The target is the DUF2195 domain-containing protein from Bordetella flabilis.

Target sequence: MAALVALAPGSAHAAPVAPLTLDNPLQACLAIRPGLRTTTGGMLLQDIALDVNKPVGACGCTSAMLDYRAEVVLEGGRRSALQQGRFGATSSGTRTLTLASDTRLVGDRPIALSLHCAPAD

Starting minibinder sequence: GLTEKDIVEVIKKNLKNKDDVTFFMTFSLLEDGEIKSVAVKLNLKATDKEFKKAKKKVKKFFKKSKGFKKIMKEADLRIKAIKKVRKELQ

All structures and binding outcomes described here are computed predictions, not measurements.

Round 1. What happens when the starting design, our first parent, takes the substitution R to I at position 78?

Result: The change is expected to hurt binding. In the binder's third helix, R78 only grazes target M43 and S101, and isoleucine makes no lasting contact with the target. So small a loss does not readily explain the outcome. The parent stays.

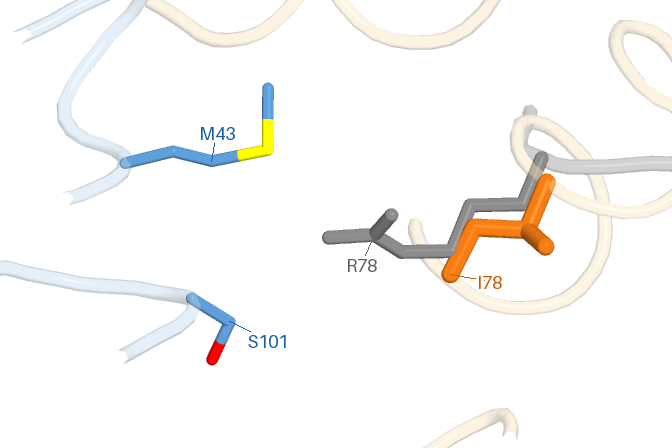
R to I at binder position 78, with the old side chain in gray, the new one in orange, and target M43 and S101 in blue. The close-ups each come from a single predicted structure, whose polar contacts are dashed; a bond that most other predictions lack is treated as absent in the text.

Round 2. How does the binder respond to F to Y at position 24 together with E to D at position 34?

Result: Predicted affinity is far lower. F24, in the binder's first strand, rests against target G85 and R86, while E34, in the second, forms a salt bridge with target R78. The variant cannot be placed reliably on the target. The added hydroxyl or the shorter acid could be responsible, and neither is kept.

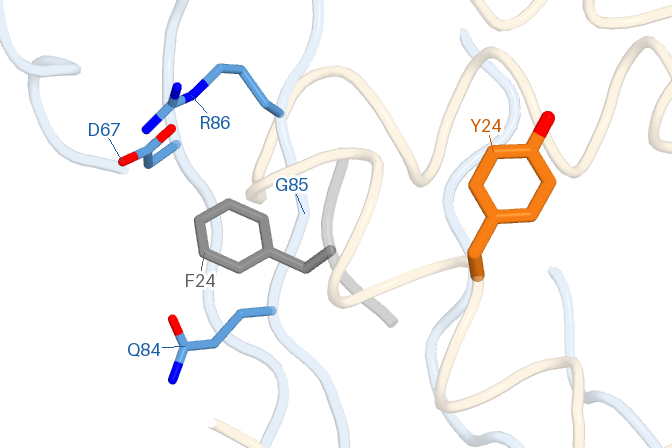
F to Y at position 24, overlaid on the parent's pose near target D67, Q84, G85 and R86.

Round 3. What does I to W at position 35 do?

Result: It is predicted to be strongly deleterious. I35, in the binder's second strand, nestles against target S80 and L105, but with tryptophan no dependable binding arrangement emerges. The double ring may be too bulky for this spot, and isoleucine stays.

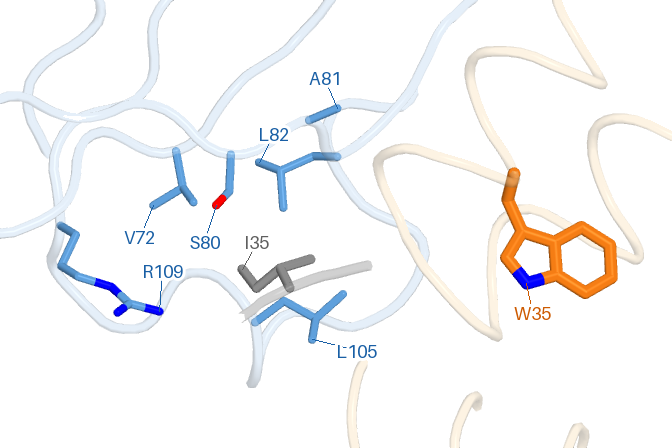
I to W at position 35, overlaid on the parent's pose near target V72, S80 and L105.

Round 4. And what of I to E at position 35?

Result: Binding is predicted to be severely impaired, and the parent is unchanged. Again the model finds no convincing placement for the binder. A charged carboxylate is probably a poor replacement for the hydrocarbon that lay against target S80 and L105.

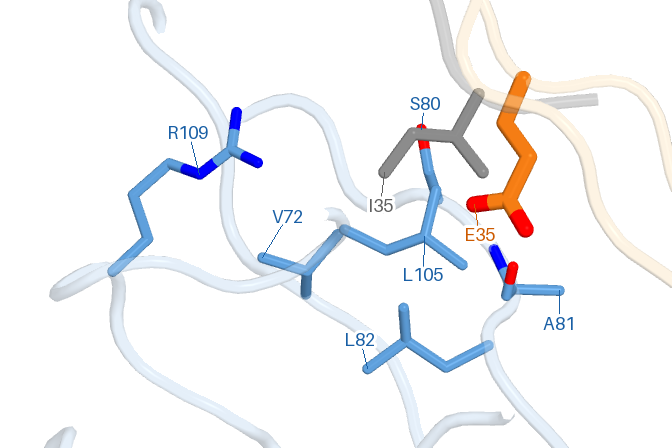
I to E at position 35, with target V72, S80, L82 and L105.

Round 5. How does I to H at position 35 compare with the parent?

Result: Predicted affinity is lower. Histidine keeps the contacts with target S80 and L105, reaches V72 and hydrogen-bonds to the L105 backbone. The binder's first strand gains contacts too, but its T26 and S28 lose hydrogen bonds to the target backbone at Q84 and L82. That rearrangement, or the cost of burying a polar ring, may outweigh the gains. I35 remains.

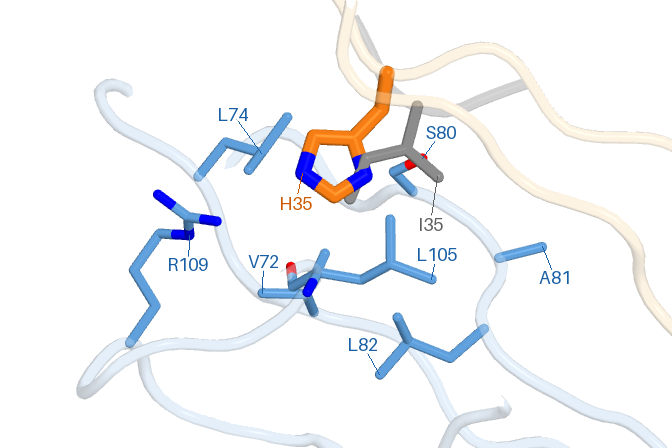
I to H at position 35, with target V72, S80 and L105.

Round 6. What follows from pairing N to E at position 17 with A to M at position 46?

Result: The pair is predicted to improve binding. In the binder's first helix, N17 only skims target T94 and R95, whereas the longer glutamate settles against R95. Binder T26 also gains contact with target L82. Loop position 46 has no stable contact with the target before or after. Neither substitution can be credited alone, and both enter the new parent.

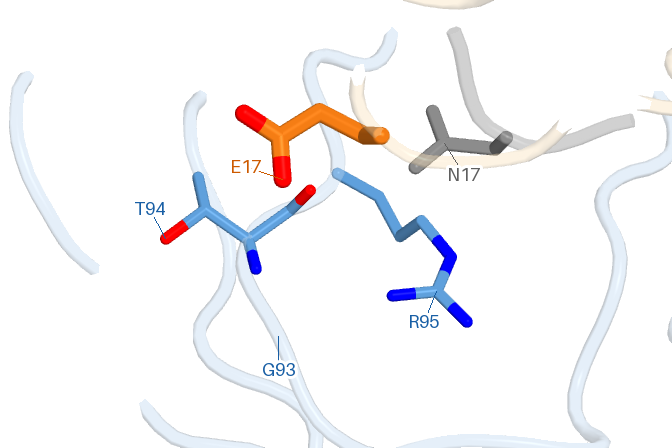
N to E at position 17, with target G93, T94 and R95.

Round 7. What is the effect of N to Q at position 14?

Result: It is predicted to stabilize the complex. N14, in the binder's first helix, hydrogen-bonds to the backbone of target T96. Glutamine keeps that bond, lies against T96 and adds a hydrogen bond to target T98, plausibly because its extra methylene extends the amide's reach.

Binder E17 also gains hydrogen bonds to target T96, and binder V10 meets target T40. In exchange, binder L2 loses a backbone hydrogen bond with target G41, and binder K70 a salt bridge with target D102. Q14 is carried forward.

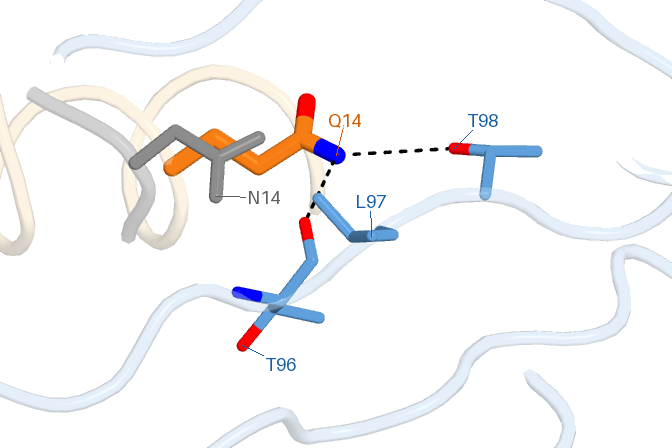
N to Q at position 14, with target T96, L97 and T98.

Round 8. What would you expect from D to I at position 20?

Result: The substitution is expected to hurt badly and is dropped. D20, in a binder loop, leans on target M65. Isoleucine might seem a natural partner for methionine, yet the variant has no reliable bound structure. Aspartate may support a loop shape that a branched, nonpolar residue cannot.

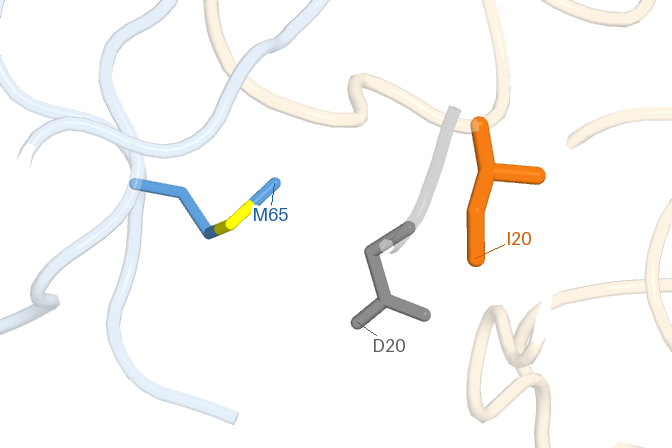
D to I at position 20, overlaid on the parent's pose beside target M65.

Round 9. How does the design fare with L to V at position 2 and V to S at position 10?

Result: Predicted affinity falls sharply. Binder L2, in a loop, touches target M43, while valine there meets G41 instead. V10, in the first helix, covers target T40, M43 and L45, but serine only brushes M43. Binder Q14 and E17 also lose contacts around target T96. Uncovering a largely nonpolar patch is a likely cause, though the two effects cannot be separated. Both substitutions are discarded.

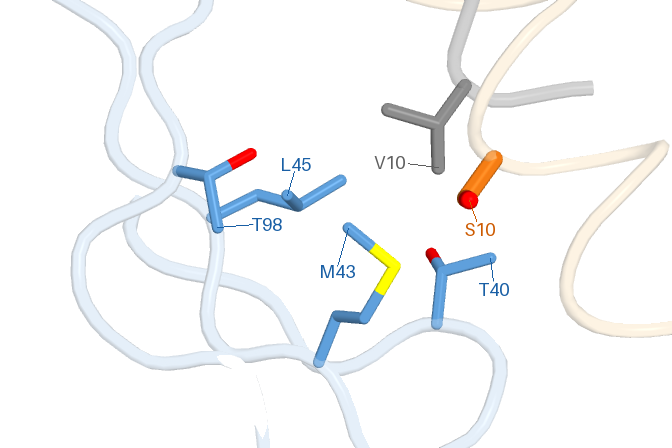
V to S at position 10, with target T40, M43, L45 and T98.

Round 10. What about V to E at position 10 on its own?

Result: This is predicted to destabilize the complex greatly. Glutamate still touches target M43 and adds a hydrogen bond to T98, but it gives up T40 and L45. Binder D6 loses target T40 as well. A new polar bond apparently cannot pay for the lost nonpolar packing, and V10 is retained.

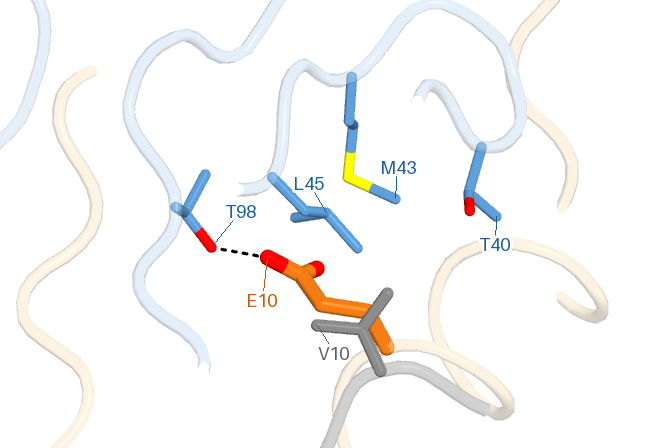
V to E at position 10, with target T40, M43, L45 and T98.

Round 11. What does Q to H at position 14 bring?

Result: It is predicted to impair binding severely. Histidine preserves the hydrogen bond to the backbone of target T96 but loses the packing there and the bond to T98. The salt bridge from binder K70 to target D102 returns without making up the difference. Glutamine stays, its long, flexible side chain seemingly spanning both threonines in a way that histidine and asparagine do not.

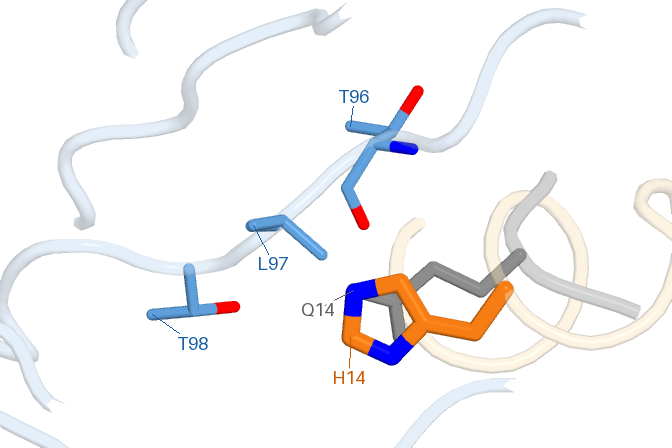
Q to H at position 14, with target T96, L97 and T98.

Round 12. How does M to Y at position 25 play out?

Result: Predicted affinity is higher. M25, in the binder's first strand, makes only glancing contact with target Q83 and S101, whereas tyrosine sits against both. A broad, rigid ring with a polar tip may suit this uncharged polar surface. Y25 joins the parent.

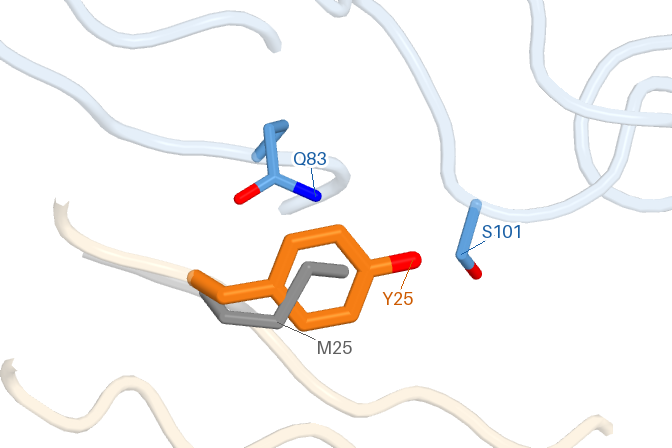
M to Y at position 25, with target Q83 and S101.

Round 13. What happens with E to N at position 17, which restores the starting residue?

Result: The reversal is predicted to be roughly neutral. Binder E17 lies along target T94, R95 and T96 and hydrogen-bonds to T96, while asparagine keeps only the R95 contact. However, glutamate also sits near the negative charge of target D47, so relief of that repulsion may offset the losses. E17 stays, though this round cautions against crediting it with the gain in round 6.

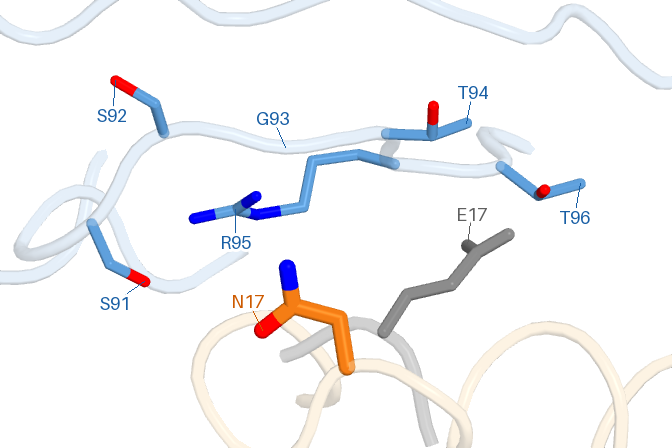
E to N at position 17, with target T94, R95 and T96.

Round 14. What comes of K to G at position 13?

Result: It is predicted to be highly deleterious and is not kept. K13, in the binder's first helix, rests on target T96, and glycine has no side chain to take its place. The binder shifts, its Q14 losing the bond to target T98 and its Y25 leaving target Q83. Glycine may also loosen the helix.

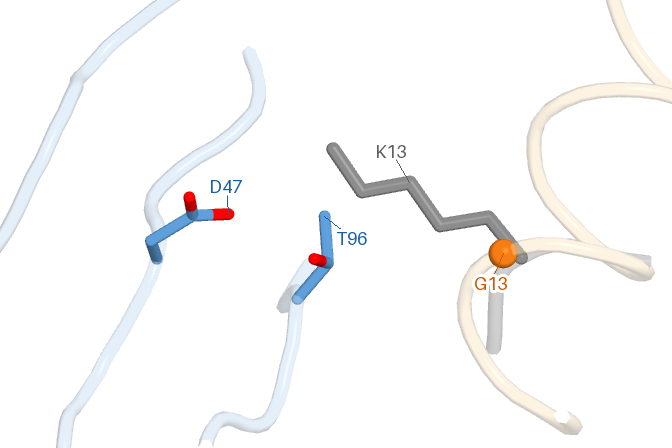
K to G at position 13, with target D47 and T96.

Round 15. And how does K to S at position 13 fare?

Result: Predicted affinity is much lower than the parent's. Serine scarcely reaches target T96, and binder D6, E17 and Y25 lose their packing against target T40, T96 and Q83, respectively. With both small replacements faring poorly, lysine's length, and perhaps its charge near target D47, appears to matter. K13 remains.

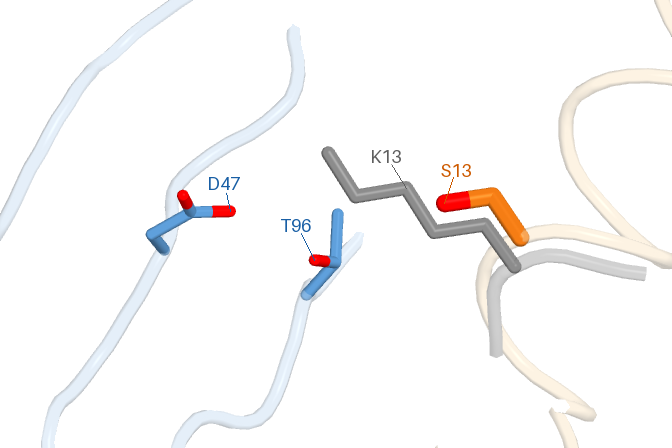
K to S at position 13, with target D47 and T96.

Round 16. What is the consequence of Y to D at position 25?

Result: The complex is predicted to be strongly destabilized. Tyrosine lay against target Q83 and S101, and the aspartate variant yields no trustworthy placement. A short, charged side chain probably cannot cover that surface and is costly to remove from water. The parent keeps Y25.

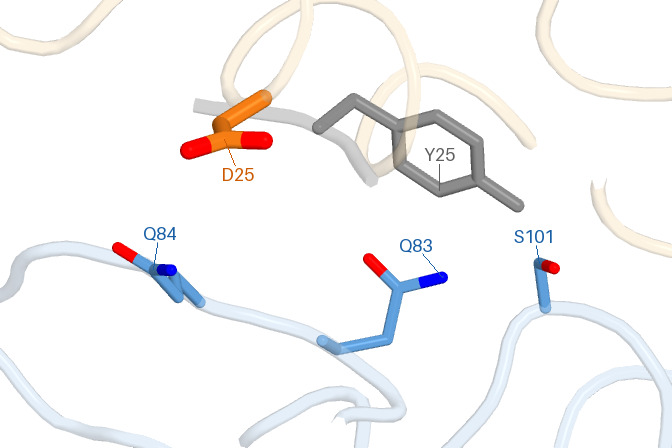
Y to D at position 25, with target Q83, Q84 and S101.

Round 17. What does I to E at position 35 do in the current parent?

Result: As before, it is expected to hurt greatly and is discarded. This time glutamate forms a salt bridge with target R78 and a hydrogen bond to S80. But isoleucine's packing against target S80 and L105 is gone, and binder Y25 and T26 no longer rest on target Q83. The new polar contacts seem a poor trade for that fit.

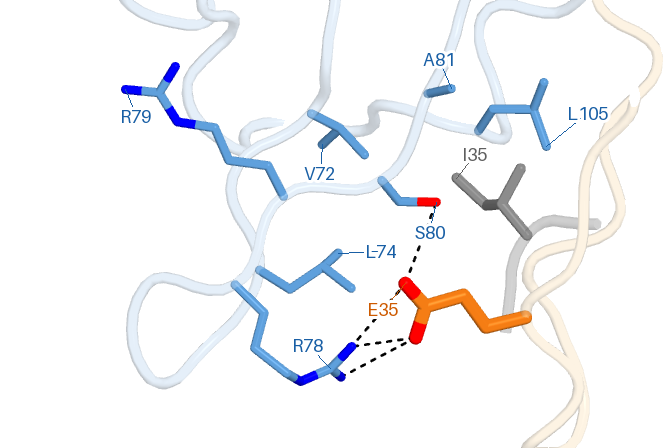
I to E at position 35, with target R78, S80 and L105.

The best design overall comes from round 12. It carries N to Q at position 14, N to E at position 17, M to Y at position 25 and A to M at position 46. Its interface is modelled with confidence, and its predicted binding is far better than that of the starting design.

Final sequence: GLTEKDIVEVIKKQLKEKDDVTFFYTFSLLEDGEIKSVAVKLNLKMTDKEFKKAKKKVKKFFKKSKGFKKIMKEADLRIKAIKKVRKELQ

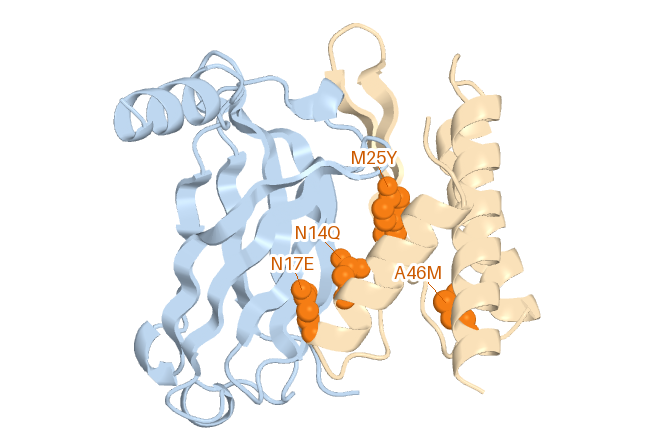
The final complex, with the target in pale blue, the binder in pale orange and the side chains that differ from the start as orange spheres.

So what does this target want from a binder? The predictions favor a first helix that is nonpolar in one stretch and polar in the next. Binder V10 covers target T40, M43 and L45, with binder L2 and D6 alongside. Further along, they favor a long lysine at position 13 against target T96 and a glutamine at 14 bridging T96 and T98. Position 17 accepts glutamate or asparagine, and the role of binder M46 is unresolved.

On the binder's strands, the predictions favor tyrosine at 25 against target Q83 and S101, and a moderately sized aliphatic side chain, isoleucine, at 35 against S80 and L105. Binder F24 and T26 line the target strand from L82 to R86, although neither is tested alone. Keeping binder D20 and R78 is also favored, for reasons the contacts leave unclear.

The predictions argue against small residues at binder position 13, histidine at 14, acids at 10, 25 or 35, and tryptophan or histidine at 35. At positions 10 and 35, they favor snug nonpolar packing even over a replacement that adds a hydrogen bond or salt bridge.